# Shaping a minibinder against a peroxiredoxin

Our target is a thioredoxin-dependent peroxiredoxin from the Chryseobacterium group, or possibly one domain of it. Enzymes of this family use a reactive cysteine to reduce peroxides.

The target sequence: MIDQVKGKMIGDKIDNFNAKDHLGNTFSLSKENKKLVIVFIRGQWCPYCNKYIETLQNLSPELKSKNAKLVIISPEKPEFIEKTISKTKTDYTVLYDEGYKIAEAFDVLYTPDSETLNFYNSKLKEDFSNSRSDNSGRLPVSATFILNENKEITWRHFDTDYKKRASIEDIVKNLN

We start from a 63-residue minibinder: QPADYEGLGLTPEEARLLEQWDRLMQELPHLYVRGNGDDDEEVEALFAEVQEVQDEFMEAIRQ

Backbone model:
Amino acid sequence: MIDQVKGKMIGDKIDNFNAKDHLGNTFSLSKENKKLVIVFIRGQWCPYCNKYIETLQNLSPELKSKNAKLVIISPEKPEFIEKTISKTKTDYTVLYDEGYKIAEAFDVLYTPDSETLNFYNSKLKEDFSNSRSDNSGRLPVSATFILNENKEITWRHFDTDYKKRASIEDIVKNLN
Amino acid sequence: QPADYEGLGLTPEEARLLEQWDRLMQELPHLYVRGNGDDDEEVEALFAEVQEVQDEFMEAIRQ
Repeated sequence: MIDQVKGKMIGDKIDNFNAKDHLGNTFSLSKENKKLVIVFIRGQWCPYCNKYIETLQNLSPELKSKNAKLVIISPEKPEFIEKTISKTKTDYTVLYDEGYKIAEAFDVLYTPDSETLNFYNSKLKEDFSNSRSDNSGRLPVSATFILNENKEITWRHFDTDYKKRASIEDIVKNLN
Repeated sequence: QPADYEGLGLTPEEARLLEQWDRLMQELPHLYVRGNGDDDEEVEALFAEVQEVQDEFMEAIRQ
């Protein structure tokens, strides 16, 4: 259940991963030399995620001044990521987490309960059941992690309540 | 009472809409299982409300 997911901890090193953005450009964690802010979202259908991405635009000047990069991790296929971008107008890199490998690497992946899955599959339809790499219904916890240049977690905001997100102030404070 | 969503940076209107969206999305799975699923008129009406709230929210964030 979602309460059994704990997330990787401060001090943990994240193993390399490769993923494509919505344009097919490859992101490789091991090739990034900057500090990274990693933000997990549930999908384009979630208005809390869309609002948070919009709010994250306020972080852009600080990311530049601290030589850091922000990367958004979505479980959705490129065409649904395009909907996220259209709704939020974000310039941030949004990666397709094909096979949920990035969410697994951060230990943020969970399966919703059966009632929720039945409802989502029936009413959200294509926006849920056909938007991701499989039909398992798995979702990431809406977490934020900061990685140093050695890919070690230096800070995190982890809450299973998708309405609670890391504030811009806290992210800035911890980009040192 | 709006919850404290400081990380999201919500206006009062946005907070009201998102709280309504969340309440409906938390309630509907239970109603869906206990009712007649796709044939339940209450479930259909509430999900139409979810879609209306999402549309209203998207309009609010554009302005």

The site has two main parts. On one side, the target's Pro47, Tyr48 and Lys51 lie near a loop carrying Lys163, Lys164 and Arg165. On the other, a helix presents Glu115, Phe119, Ser122 and Lys123. The binder spans both with an N-terminal loop and two helices.

Every structure and outcome here is a computer prediction, and none comes from a binding experiment. We compare each design with the reference, meaning the best design so far.

## 1. Phe47 to Asn

We begin in the binder's second helix with Phe47 to Asn, which is predicted to impair binding severely. The phenylalanine rests against the target's Phe119, Lys123 and Leu124. With asparagine, the binder cannot be placed reliably. A short polar amide is probably a poor cover for this greasy patch, so we keep the starting design.

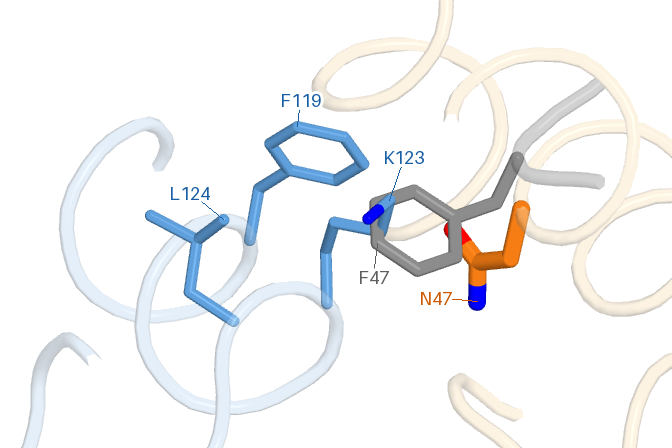
Phe47 to Asn beside the target's Phe119, Lys123 and Leu124, with the old side chain gray, the new one orange and target residues blue. Each close-up shows one of several predicted models, with close polar atoms joined by dashes; the text goes by what most predictions agree on, which may be fewer bonds.

## 2. Phe47 to Glu

At the same position, Phe47 to Glu is also far inferior by the score, and no dependable complex emerges. You might expect glutamate to pair with the target's Lys123. But the old ring lies among hydrophobic groups, including the lysine's carbon chain, and burying a charge there would likely cost more than a salt bridge returns. The reference stands.

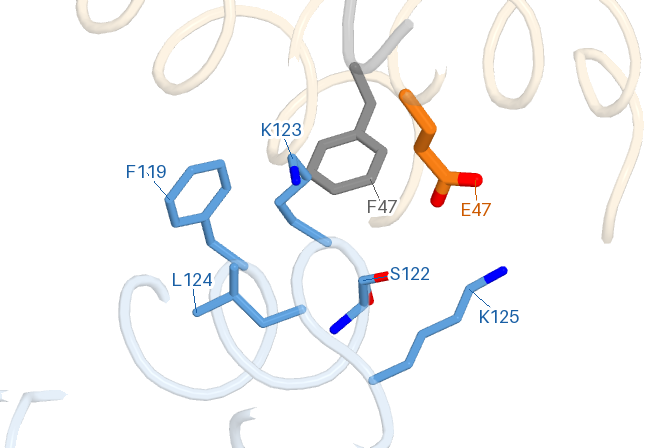
Phe47 to Glu, with the target's Phe119, Lys123 and Leu124.

## 3. Tyr32 to Phe

In the first helix, Tyr32 to Phe is predicted to be highly damaging. The tyrosine nestles among the target's Asn118, Phe119, Ser122 and Lys123, and hydrogen-bonds to Ser122. We remove only its hydroxyl, yet the binder's position becomes uncertain. That suggests the polar tip helps seat this end of the helix, and we keep it.

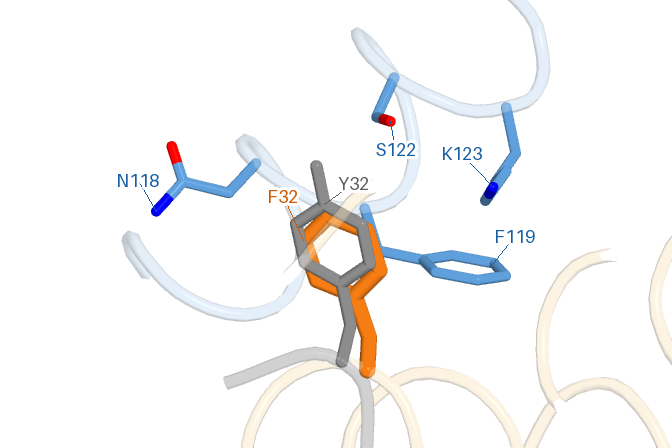
Tyr32 to Phe, with the target's Asn118, Phe119, Ser122 and Lys123.

## 4. Met25 to Ile

With Met25 to Ile, predicted binding is sharply reduced. The binder's methionine reaches from the first helix to the target's Phe119 and Tyr120, whereas the mutant has no trustworthy placement. Both side chains are hydrophobic, so shape is the likely issue: isoleucine is shorter and branches near the backbone. Methionine stays.

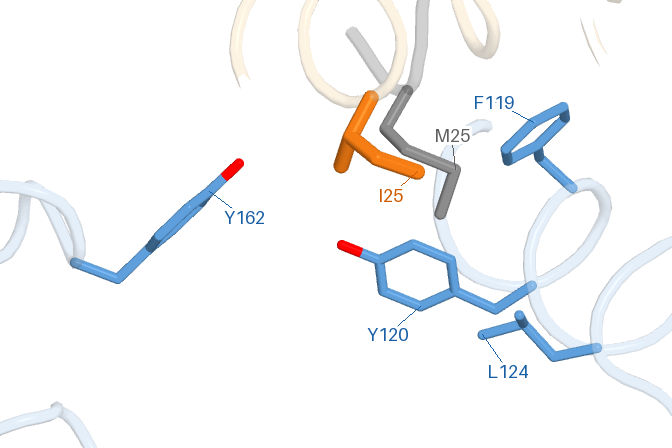
Met25 to Ile, with the target's Phe119, Tyr120, Leu124 and Tyr162.

## 5. Met58 to Tyr

Near the end of the second helix, Met58 to Tyr is predicted to improve binding. Methionine leans only on the target's Lys87. Tyrosine keeps that contact, extends to Pro47 and hydrogen-bonds to Asn50. A ring with a polar tip seems well matched to this mixed surface, and this design becomes the reference.

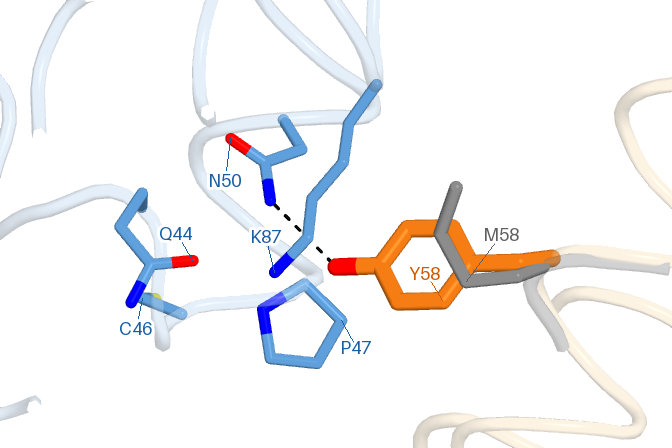
Met58 to Tyr, with the target's Pro47, Asn50 and Lys87.

## 6. Pro29 to Val, Tyr58 to Met, Ile61 to Tyr

Together, Pro29 to Val, Tyr58 to Met and Ile61 to Tyr are predicted to destabilize the complex greatly. In the reference, the binder's Pro29 sits against the target's Glu115, Thr116 and Phe119, while Ile61 only grazes Lys51, Glu54 and Lys87.

The mutant gives no reliable arrangement to inspect. Reversing position 58 alone would simply restore our starting design, which does form a modelled interface, so the other mutations probably contribute. We take none forward.

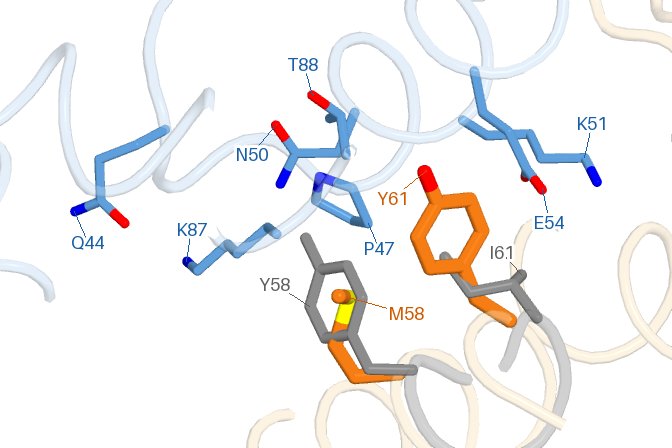
Tyr58 to Met and Ile61 to Tyr, with the target's Pro47, Asn50, Lys51, Glu54 and Lys87.

## 7. Asp4 to Tyr

In the N-terminal loop, Asp4 to Tyr leaves predicted binding essentially unchanged. Aspartate just brushes the target's Lys164 and Arg165, while tyrosine lies against Lys163 and Lys164. Notice that extra contact need not bring a gain, perhaps because these flexible lysines offer little shelter for a ring. The reference is unchanged.

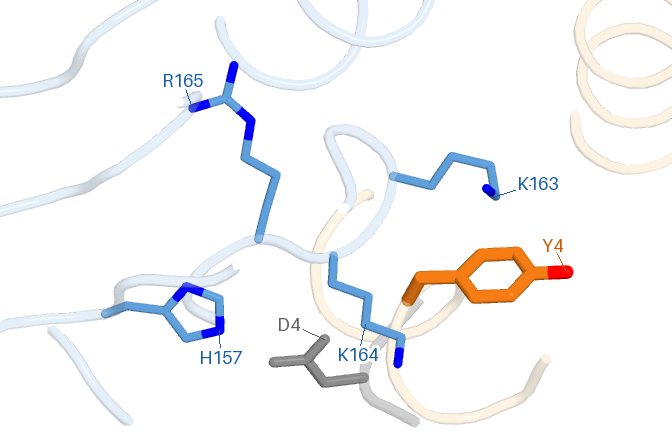
Asp4 to Tyr, with the target's Lys163, Lys164 and Arg165.

## 8. Phe47 to Leu

Back in the second helix, Phe47 to Leu is predicted to be advantageous. Leucine still meets the target's Phe119 and Lys123, though it no longer reaches Leu124. Elsewhere, the binder's Trp21 picks up the target's Trp45, and the binder's Met25 loses the target's Tyr120.

Unlike asparagine and glutamate, leucine keeps the position nonpolar. Its smaller size may let the helices settle better, although the contacts do not establish that. This is our new reference.

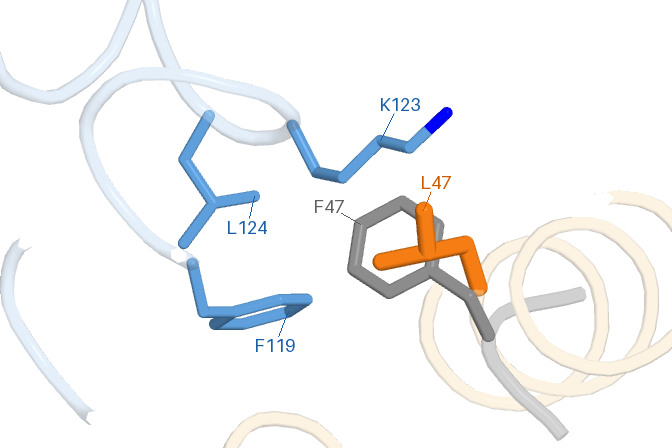
Phe47 to Leu, with the target's Phe119, Lys123 and Leu124.

## 9. Leu18 to Met

Leu18 to Met, in the first helix, is much inferior by the score. Yet both side chains touch the target's Pro47 and Tyr48, and the backbone hydrogen bond with Tyr48 persists. The binder's Trp21 loses the target's Trp45, while the binder's Tyr5 gains the target's Tyr48. These shifts do not explain so large a drop. We retain leucine.

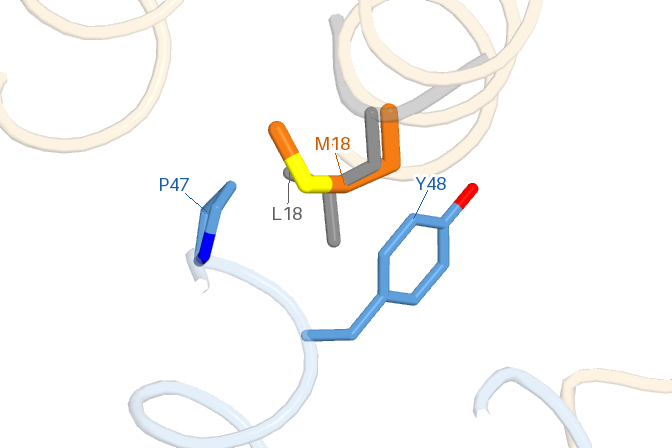
Leu18 to Met, with the target's Pro47 and Tyr48.

## 10. Glu14 to Val, Glu19 to Gln, Tyr32 to Asp, Leu47 to Tyr

Combining Glu14 to Val, Glu19 to Gln, Tyr32 to Asp and Leu47 to Tyr is predicted to impair binding heavily, leaving no credible docked structure. Valine cannot make the salt bridge from the binder's Glu14 to the target's Lys51. Aspartate removes the ring at position 32, and tyrosine adds bulk and a hydroxyl beside the target's Phe119. The binder's Glu19 has only a marginal contact with the target's Tyr48. We cannot single out a cause, and we discard the set.

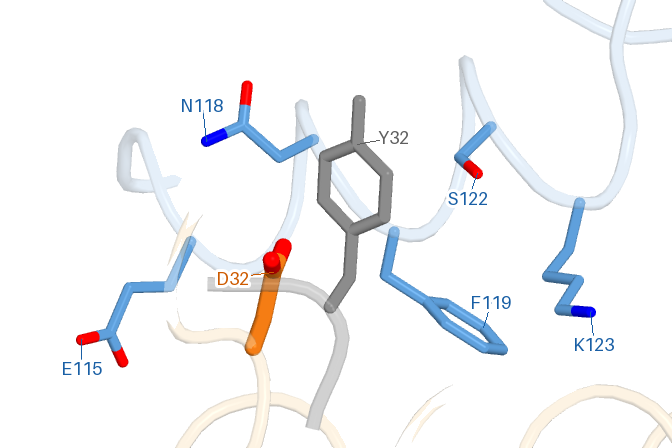
Tyr32 to Asp, with the target's Asn118, Phe119, Ser122 and Lys123.

## 11. Gly9 to Asn, Trp21 to Tyr, His30 to Arg, Glu44 to Asp

With Gly9 to Asn, Trp21 to Tyr, His30 to Arg and Glu44 to Asp, predicted binding is reduced. The smaller ring at position 21 keeps the target's Pro47 and Tyr48 but misses Trp45. Arginine scarcely reaches the target's Glu115, to which histidine hydrogen-bonds. The binder's Leu18 and Asp22 also lose hydrogen bonds, to the target's Tyr48 and Tyr162 respectively.

Meanwhile, the new Asp44 preserves the salt bridge to the target's Lys123, and Asn9 settles against the target's Thr55. The losses apparently outweigh the added loop contacts, so the reference holds.

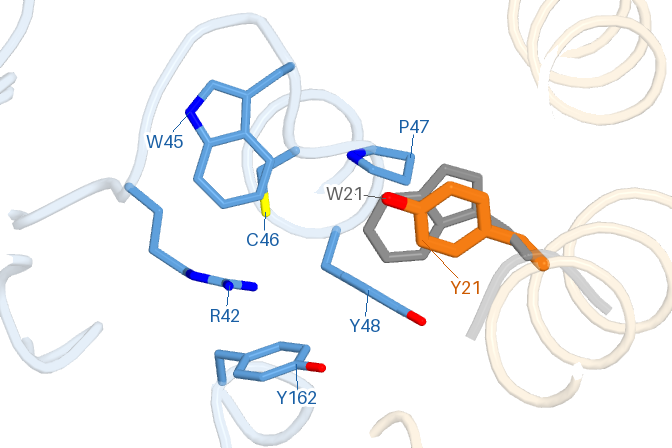
Trp21 to Tyr, with the target's Trp45, Pro47, Tyr48 and Tyr162.

## 12. Asp39 to Asn

Asp39 to Asn, in the loop between the helices, is predicted to be tolerated, with no clear gain. Neither residue makes lasting contact with the target, which probably explains why removing the charge matters so little. We stay with the reference.

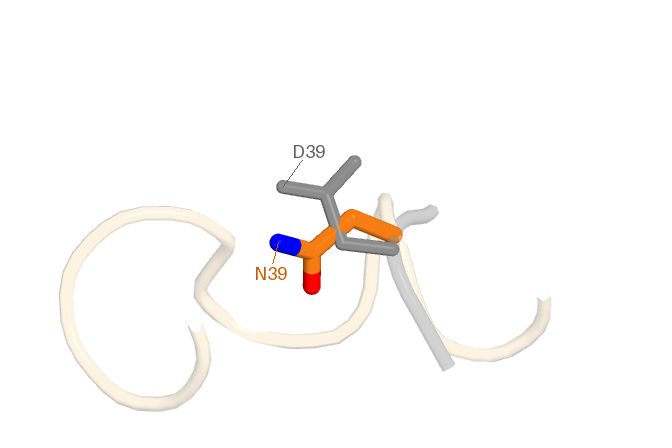
Asp39 to Asn, with no target residue near enough to be drawn.

## 13. Asp4 to Gln, Glu6 to Arg, Ile61 to Met

The combination of Asp4 to Gln, Glu6 to Arg and Ile61 to Met is superior by the score. Gln4 and its binder neighbour Tyr5 now rest on the target's Lys164, while Arg6 finds no steady partner. At the other end, Met61 lies along the target's Lys51 and Glu54, which isoleucine hardly reaches.

A longer, flexible chain plausibly suits the carbon stems of those charged residues, but we cannot divide the credit. All three mutations enter the reference.

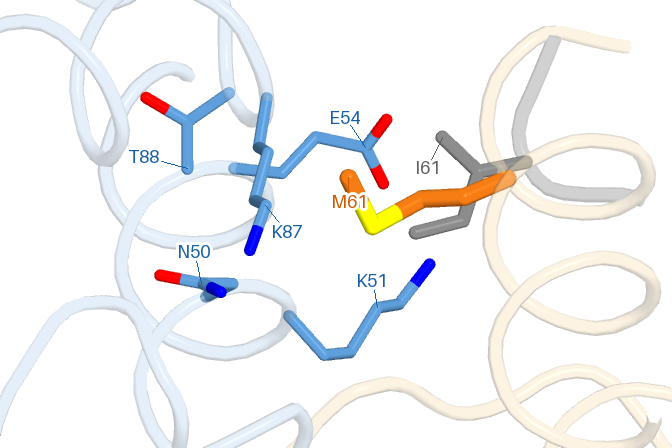
Ile61 to Met, with the target's Lys51, Glu54 and Lys87.

## 14. Glu14 to Gln, Asp22 to Trp, Leu28 to Tyr, Tyr58 to Ser

Glu14 to Gln, Asp22 to Trp, Leu28 to Tyr and Tyr58 to Ser are together predicted to be very damaging. No convincing complex forms, so we reason from the reference. The first two mutations remove the acids that pair with the target's Lys51 and Lys163. The third may crowd the target's Phe119, and the last removes the ring spanning Pro47 and Lys87. Any could contribute, and we keep none.

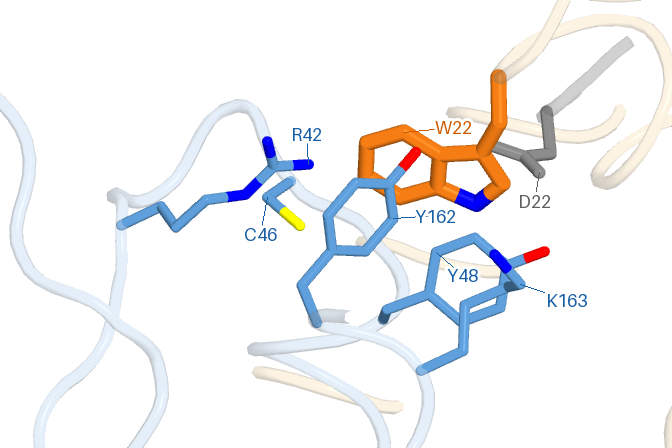
Asp22 to Trp, laid onto the earlier design's pose, with the target's Tyr48, Tyr162 and Lys163.

## 15. Gly7 to Tyr, Leu8 to Trp, Leu18 to Val, Gln26 to His

Predicted binding falls steeply with Gly7 to Tyr, Leu8 to Trp, Leu18 to Val and Gln26 to His. The new Tyr7 touches the target's Ser167. Trp8 keeps leucine's contacts with the target's Tyr48, Tyr52 and Arg165, but trades a backbone hydrogen bond with Thr55 for a bond to the backbone of Lys163.

Val18 loses the target's Pro47 and the hydrogen bond with Tyr48, and His26 lacks glutamine's bond to the target's Tyr162. Bulkier loop residues and a shortened helix contact may jointly spoil the fit. The reference remains.

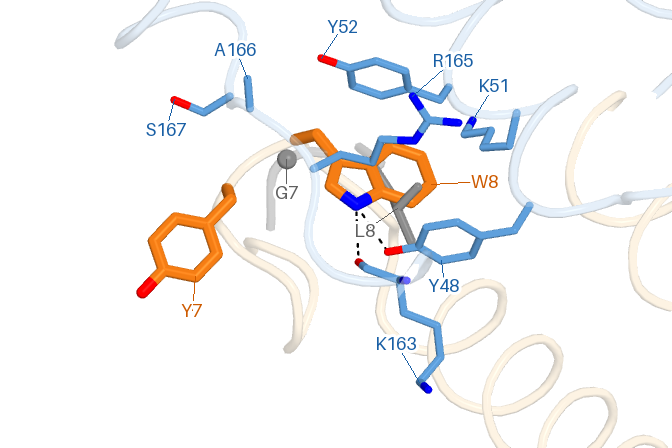
Leu8 to Trp and Gly7 to Tyr, with the target's Tyr48, Tyr52, Lys163, Arg165 and Ser167.

## 16. Tyr5 to Phe, Pro29 to Phe, Val33 to Lys, Asp39 to Asn

Tyr5 to Phe, Pro29 to Phe, Val33 to Lys and Asp39 to Asn are jointly predicted to stabilize the complex. Phe5 keeps the target's Lys163 and exchanges Lys164 for Tyr48. Phe29 covers the target's Glu115 and Phe119, giving up Thr116, and replacing proline may also regularize the helix. Lys33 adds a salt bridge to the target's Glu115, which valine only touches.

The binder's Arg6 now makes a backbone hydrogen bond with the target's Arg165. Asn39 remains clear of the target and, given its neutral result alone, probably adds little. We carry all four forward without crediting any one.

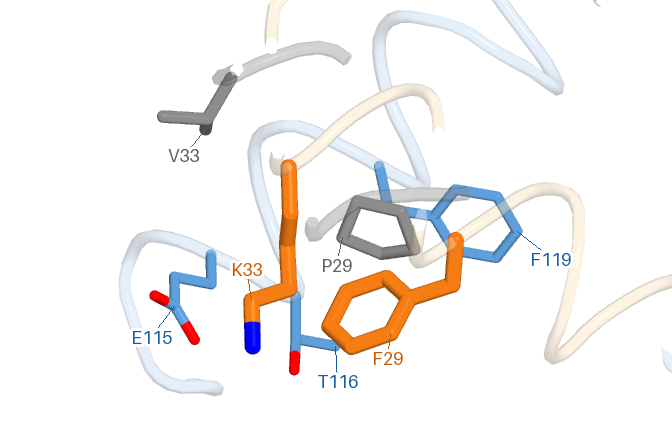
Pro29 to Phe and Val33 to Lys, with the target's Glu115, Thr116 and Phe119.

## What this target wants

Design 16 is the best overall, far superior to the start by the score, with a confidently predicted interface.

Its sequence: QPAQFRGLGLTPEEARLLEQWDRLMQELFHLYKRGNGDNDEEVEALLAEVQEVQDEFYEAMRQ

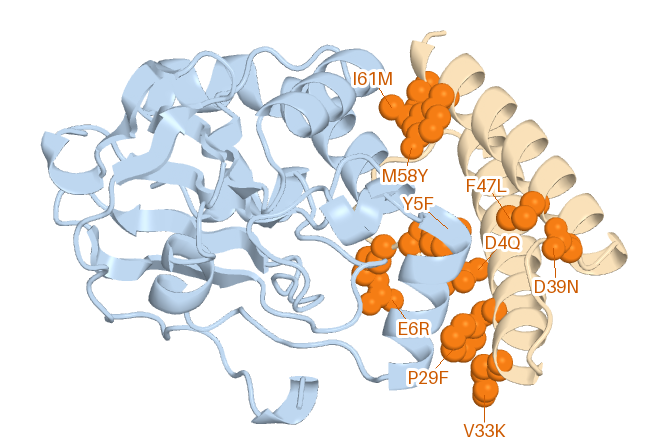
The final complex, with the target pale blue, the binder pale orange and side chains that differ from the start as orange spheres.

Around the target's Phe119 and Lys123, the predictions favor well-fitted hydrophobic side chains: the binder's Met25, Leu28 and Leu47, with Phe29 supported only in combination. They also favor Tyr32, although its hydrogen bond to the target's Ser122 is not evident in the final model.

Around the target's Pro47 and Tyr48, the interface rests on the binder's Phe5, Leu8, Leu18, Trp21 and Phe57. Beside them, the predictions favor Tyr58, which combines packing with a hydrogen bond to the target's Asn50.

The best model also pairs opposite charges: the binder's Glu14, Asp22, Lys33 and Asp38 meet the target's Lys51, Lys163, Glu115 and Lys125, respectively, though none is tested alone.

Finally, the predictions argue against asparagine or glutamate at binder position 47, and against assuming that similar residues are interchangeable. Isoleucine at 25, methionine at 18 and phenylalanine at 32 all look conservative, yet each is predicted to impair binding severely.